# Side-chain replacements in a nanobody against a Rhodococcus DUF3263 protein

The target was a DUF3263 domain-containing protein from Rhodococcus.

Target sequence: MHSISPPDRALVAFAIEWAPYGGADAEDLFIRFGVQRNRFLHLLQAAMTPRPSDLGHLRNLKTTLCNDLLRAWNDTHHSEK

Starting nanobody, numbered sequentially along the chain: EVQLQESGGGLVQAGGSLRLSCAASGSIANYRIPGWYRQAPGKQREVVAVILRNGDTFYVDSVKGRFTISRDNAKNTVYLQMNSLKPEDTAVYYCNVAKFGAGRYEEWGKGTLVTVSS

The predicted pose of the binder on its target:
């Protein structure tokens, strides 16, 4: 876990908290991180890129969680119906 | 659509343990990010832990080493074992999952209250 820095862990936690909603609104993103959605997702991908030294479990966590988060945040169904 | 029901909360002294359960009305094997969240009075809801389809887990720093998320796919249940509880862990605890399609967003349930006394 020390191979994910504290700022990156906060970014990942925020992404998880908003995943059930299909991601945070632009206003919440800007207030929390000072960025727009596309930049946030690029930062998330960078934070979850496995390092060459990451062990198999950590590599799998970074890859699988990142893919699931990106899918959840690219899904806009939270506003339909 | 799968419904989720939290249970296992209660009043416990600091240093104690509780085990929360999240029972699903259907299969949870294919859900992306089953997880536990909590909301303390006057605070925003925050993630506590998630467990991925492949069994890998993520914990926020404040609970790592003390809390353990697990699941039993045969029982369609997600658990949160909470050890070494602190007054700061006092909150209503909720489970939730991310899923595909029209039901992606699920309304949060009532949760289960955990109160840790000093």
């Amino acid at each position: 876990m020390h191979s994910i820095s504290p700022p990156d862990r906060a970014l990942v936690a925020f992404a998880i908290e908003w995943a059930p909603y299909g991601g945070a609104d632009a206003e919440d993103l800007f207030i929390r991180f000072g960025v727009q959605r596309n930049r946030f997702l690029h930062l998330l991908q960078a934070a979850m890129t496995p390092r060459p030294s990451d062990l198999g479990h950590l590599r799998n966590l970074k890859t699988t969680l990142c893919n699931d988060l990106l899918r959840a945040w690219n899904d806009t169904h939270h506003s339909e119906k | 659509e799968v419904q989720l029901q939290e249970s296992g909360g209660g009043l416990v002294q600091a240093g104690g343990s509780l085990r929360l359960s999240c029972a699903a009305s259907g299969s949870i094997a294919n859900y992306r990010i089953p997880g536990w969240y909590r909301q303390a009075p006057g605070k925003q809801r925050e993630v506590v832990a998630v467990i991925l389809r492949n069994g890998d887990t993520f914990y926020v720093d404040s609970v790592k080493g003390r809390f353990t998320i697990s699941r039993d796919n045969a029982k369609n249940t997600v658990y949160l074992q909470m050890n070494s509880l602190k007054p700061e862990d006092t909150a209503v605890y909720y489970c939730n999952v991310a899923k595909f399609g029209a039901g992606r967003y699920e309304e949060w349930g009532k949760g289960t209250l955990v109160t840790v006394s000093s």

All structures were predicted, and each outcome reflects a model's scoring of the interface rather than a measurement.

## Mutant 1

Asp56→Glu + Phe58→Asn, both in CDR2, was inferior by the score to its parent, the starting design. Phe58 had rested on target Val12, Ile16 and Leu65, while Asp56 hydrogen-bonded to the backbone of target Leu61. The mutant docked differently, with Asn58 bonding to the backbone of target Phe30 and Ile31 and Glu56 finding no stable partner. Losing the ring may have released CDR2 from its hydrophobic patch.

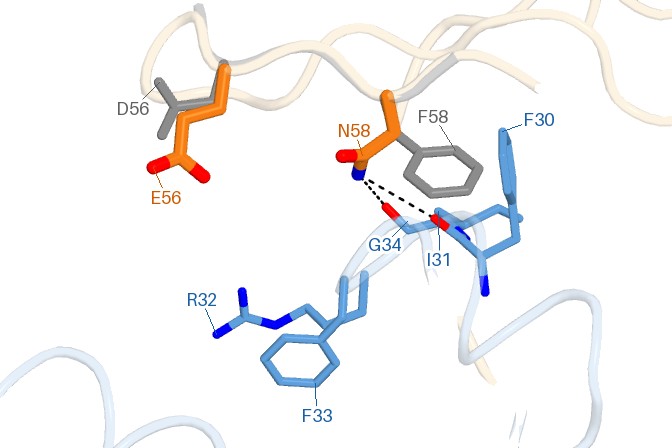
Phe58→Asn + Asp56→Glu near target Phe30, Ile31 and Gly34, with the parent laid onto the new pose, old side chains gray, new ones orange and target residues blue. Each close-up shows one of several predicted models, with close polar atoms joined by dashes; the text follows the consensus of the predictions, so the two can differ.

## Mutant 2

Phe58→Asp + Phe100→Tyr + Tyr105→Pro scored as far inferior, and the model could not place it reliably. In the parent's CDR3, Phe100 had leaned on target Arg71, and Tyr105 had grazed target Pro20 and Tyr21. A charge facing the hydrophobic patch and a proline constraining CDR3 were both plausible causes.

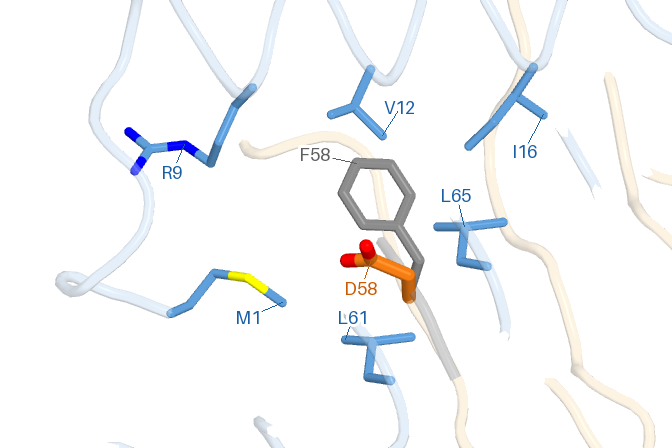
Phe58→Asp, laid onto the parent's pose, near target Val12, Ile16 and Leu65.

## Mutant 3

The CDR3 pair Ala98→Ile + Arg104→Lys was superior by the score and became the parent. Ala98 had made no lasting contact, whereas Ile98 reached target Ala19 and Pro20. Lys104 gave up arginine's contact with target Asp75, and binder Arg45 lost its hydrogen bond to target Tyr21. The added nonpolar packing probably outweighed these losses, though neither replacement was tested alone.

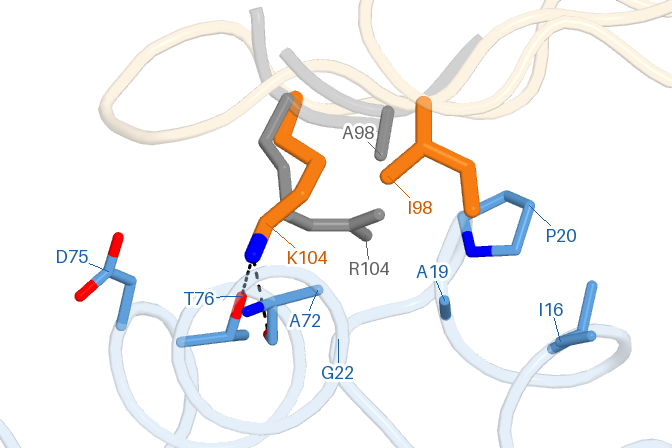
Ala98→Ile + Arg104→Lys with target Ala19, Pro20, Gly22, Asp75 and Thr76.

## Mutant 4

Against this new parent, Leu52→Tyr + Phe100→Leu was far inferior by the score. In CDR2, Tyr52 kept leucine's contacts with target Leu61, Thr64 and Leu65 and added a hydrogen bond to target Asp68, but binder Arg32 lost its salt bridge to that aspartate. Phe100 had covered target Asp68, Arg71 and Ala72; Leu100 covered only Asp68, with a backbone hydrogen bond to Arg71. The new bonds apparently could not offset the losses.

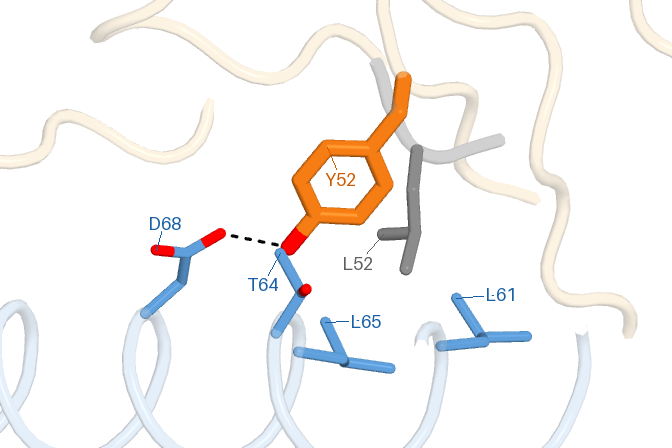
Leu52→Tyr beside target Leu61, Thr64, Leu65 and Asp68.

## Mutant 5

Ile98→Leu + Lys104→Tyr also scored as far inferior, yielding no trustworthy pose. Ile98 had sat against target Ala19 and Pro20, while Lys104 had only brushed the target. Leucine's different branching or tyrosine's bulk may have unsettled CDR3, but there were no contacts to check.

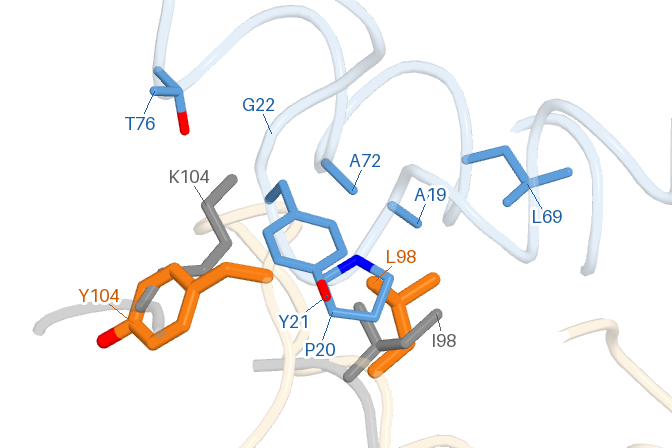
Ile98→Leu + Lys104→Tyr, laid onto the parent's pose, near target Ala19, Pro20, Gly22 and Thr76.

## Mutant 6

By the score, Phe100→Leu + Gly101→Asn was inferior. Leu100 merely skimmed target Arg71 and Asp75, where the ring had lain along the helix, and binder Arg32 again lost its salt bridge. Asn101, like glycine, hardly met the target. Both mutants carrying Leu100 had lost that bridge, suggesting that the ring helped support it.

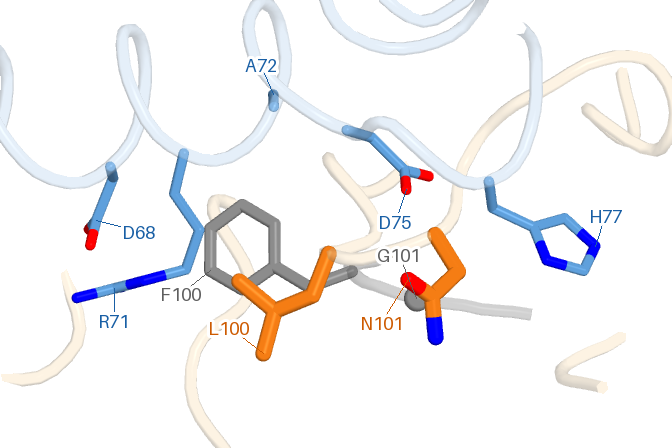
Phe100→Leu + Gly101→Asn with target Asp68, Arg71, Ala72 and Asp75.

## Mutant 7

Phe58→Lys + Tyr59→Pro proved far inferior by the score, and no dependable complex emerged. Phe58 had contacted target Arg9, Val12, Ile16 and Leu65, while Tyr59 only grazed Arg9. Lysine probably suited a greasy patch beside an arginine poorly, and proline may have distorted the CDR2 strand.

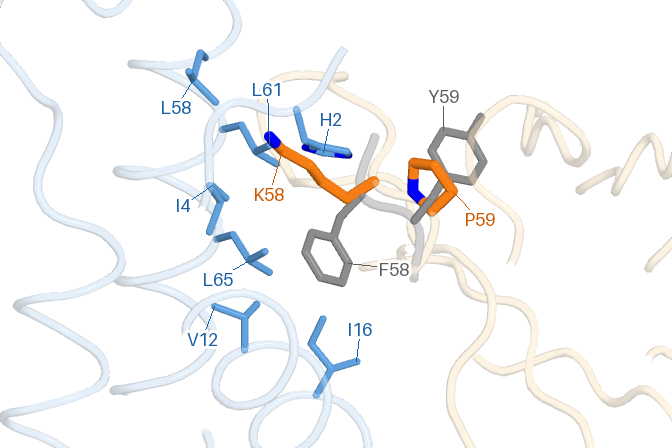
Phe58→Lys + Tyr59→Pro, laid onto the parent's pose, near target Val12, Ile16 and Leu65.

## Mutant 8

With Arg32→Leu + Gly101→Asp + Tyr105→Trp, the score was far inferior. In CDR1, Arg32 had paired with target Asp68, whereas Gly101 and Tyr105 had made only glancing contacts. None of the new residues engaged the target consistently. The missing salt bridge was a likely cost, and Asp101 may also have been repelled by target Asp75.

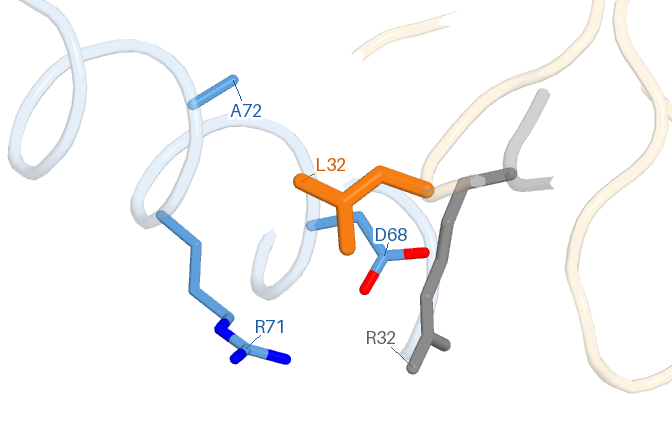
Arg32→Leu near target Asp68, Arg71 and Ala72.

## Mutant 9

Arg32→Ile + Phe58→Leu + Glu106→Tyr came out inferior by the score. Ile32 still touched target Asp68 but could not pair with its charge, and the smaller Leu58 scarcely reached target Ile16 and Leu65. In CDR3, Tyr106 kept glutamate's contact with target Tyr21 and added His78, seemingly too little compensation.

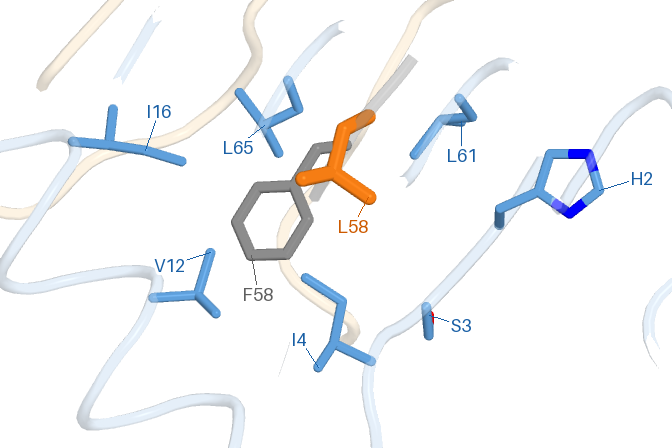
Phe58→Leu facing target Val12, Ile16, Leu61 and Leu65.

## Mutant 10

Phe58→Trp + Ala102→Ser + Glu106→Ser was far superior by the score, and all three replacements were carried forward. Trp58 retained target Val12, Ile16 and Leu65, left Arg9, and added Ala13 and Leu61. Position 106 shifted from target Tyr21 to Pro20, which binder Trp108 now also met, while position 102 stayed unengaged. The larger ring plausibly filled the hydrophobic patch better, although its share of the gain was not isolated.

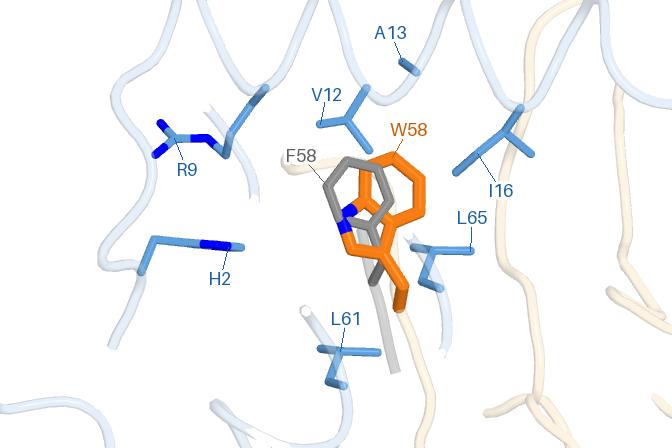
Phe58→Trp among target Val12, Ala13, Ile16, Leu61 and Leu65.

## Mutant 11

Asn54→Asp + Gly103→Arg scored as inferior to the updated parent. Position 54 in CDR2 grazed target Asn60 and Thr64 before and after, and position 103 in CDR3 traded faint contacts with target Thr76 and His77 for one with Glu80. These small changes did not explain the decline.

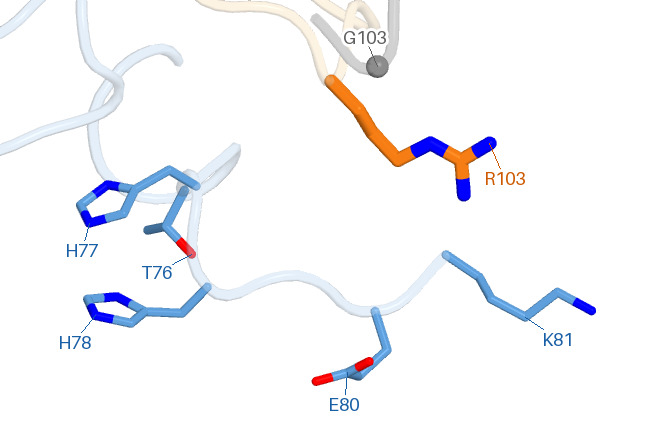
Gly103→Arg near target Thr76, His77 and Glu80.

## Mutant 12

The score for Phe100→Arg + Lys104→Leu was far inferior. Phe100 had spanned target Asp68, Arg71 and Ala72, and in this parent Lys104 had made a backbone hydrogen bond to target His77. Neither successor held a contact. A flexible, positive side chain was probably a poor substitute for a ring beside target Arg71.

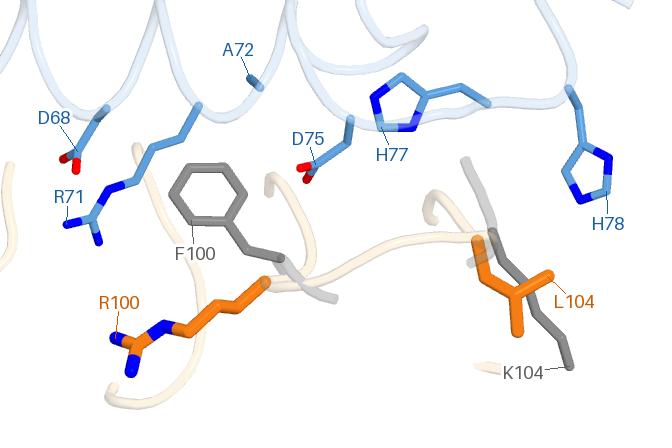
Phe100→Arg + Lys104→Leu with target Asp68, Arg71, Ala72 and His77.

## Mutant 13

Arg32→Pro + Asn54→Ser was inferior by the score. Pro32 remained against target Asp68 without the salt bridge, and Ser54 lost asparagine's light touch on target Asn60 and Thr64. As with Ile32, packing alone seemed not to replace the charge pair.

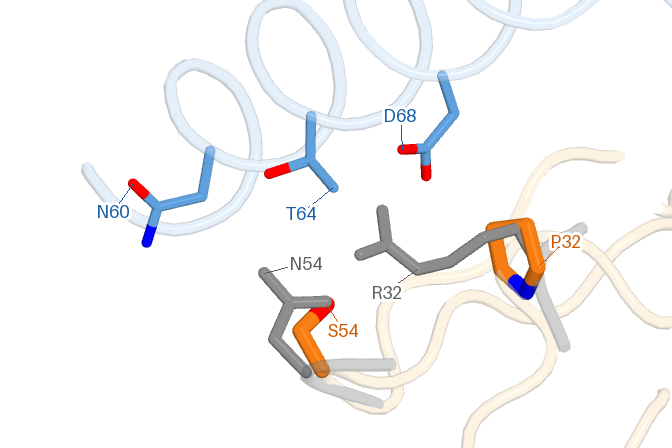
Arg32→Pro + Asn54→Ser near target Asn60, Thr64 and Asp68.

## Mutant 14

Ile98→Met + Gly103→Ser gave a far inferior score. Met98 kept target Ala19 but exchanged Pro20 for Ala72, while position 103 stayed peripheral. Together with the Leu98 mutant, this hinted that isoleucine's compact, β-branched shape mattered, although replacing glycine could also have restricted the loop.

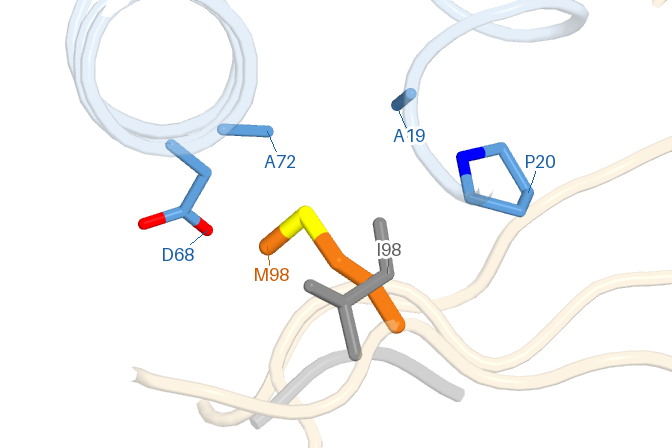
Ile98→Met among target Ala19, Pro20, Asp68 and Ala72.

## Mutant 15

By the score, Pro34→Leu + Asp56→Glu was superior, and it became the parent. Asp56 had contacted only target Leu61; the longer Glu56 also lay against Asn60 and hydrogen-bonded to His57. Binder Asn54 gained a hydrogen bond to target Thr64. Position 34 in CDR1 had no stable contact before or after, though leucine may have acted indirectly. Glu56 had also appeared in mutant 1, which suggested that its value depended on its neighbors.

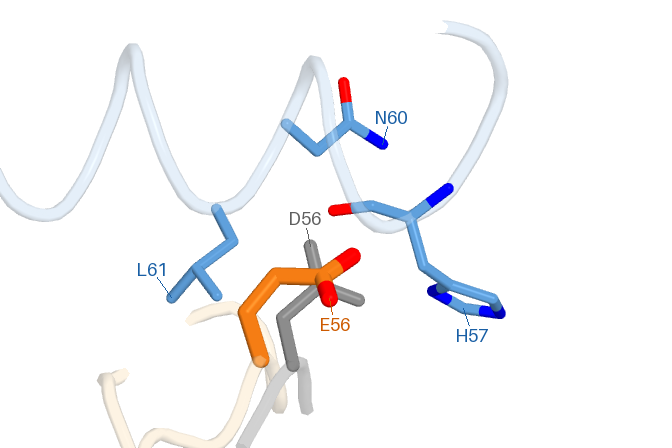
Asp56→Glu beside target His57, Asn60 and Leu61.

## Mutant 16

Arg32→Gly + Leu52→Pro + Phe100→Gln turned out far inferior by the score. Gly32 forfeited the salt bridge to target Asp68, and Pro52 kept target Leu65 but lost Thr64. Gln100 offered a hydrogen bond to target Arg71 in place of broad ring packing. All three replacements thinned the packing along one target helix, the likely reason for the drop.

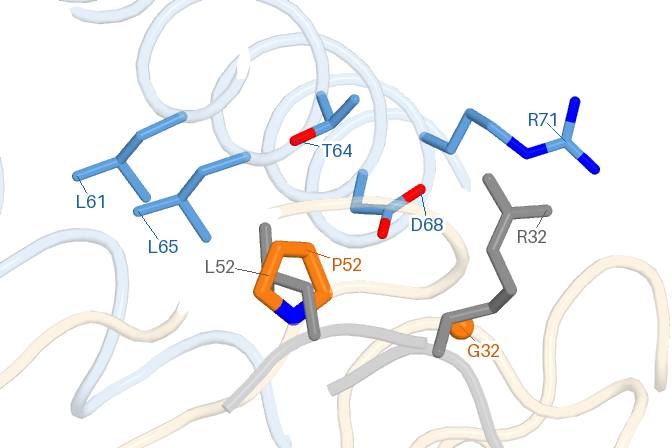
Leu52→Pro + Arg32→Gly with target Thr64, Leu65, Asp68 and Arg71.

## The best design and what the predictions favored

Mutant 15 was the best overall, far superior to the start by the score and with a confidently predicted interface. It carried Pro34→Leu + Asp56→Glu + Phe58→Trp + Ala98→Ile + Ala102→Ser + Arg104→Lys + Glu106→Ser.

Final sequence: EVQLQESGGGLVQAGGSLRLSCAASGSIANYRILGWYRQAPGKQREVVAVILRNGETWYVDSVKGRFTISRDNAKNTVYLQMNSLKPEDTAVYYCNVIKFGSGKYSEWGKGTLVTVSS

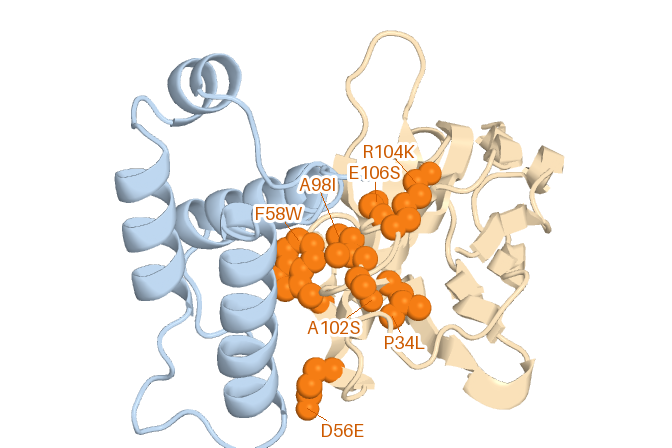
The final complex, with the target pale blue, the binder pale orange and side chains that differ from the start as orange spheres.

Because replacements always came in groups, preferences at single positions remain inferences. The predictions favored a large aromatic at binder position 58, preferably tryptophan, over target Val12, Ala13, Ile16, Leu61 and Leu65. They also favored isoleucine at 98 against target Ala19 and Pro20, phenylalanine at 100 across target Asp68, Arg71 and Ala72, and arginine at 32 to pair with Asp68. Alongside Trp58, glutamate at 56 could reach target His57. The binder's framework residues Tyr37, Arg45, Val47, Asp61 and Trp108 also carried the interface but were never varied.

The predictions argued against smaller or charged residues at 58, nonaromatic ones at 100, uncharged ones at 32, and leucine or methionine at 98. Every mutant that added a proline to a CDR or replaced Leu52 scored as inferior, and new hydrogen bonds did not rescue predicted binding when the aromatic packing at 58 or 100 was lost.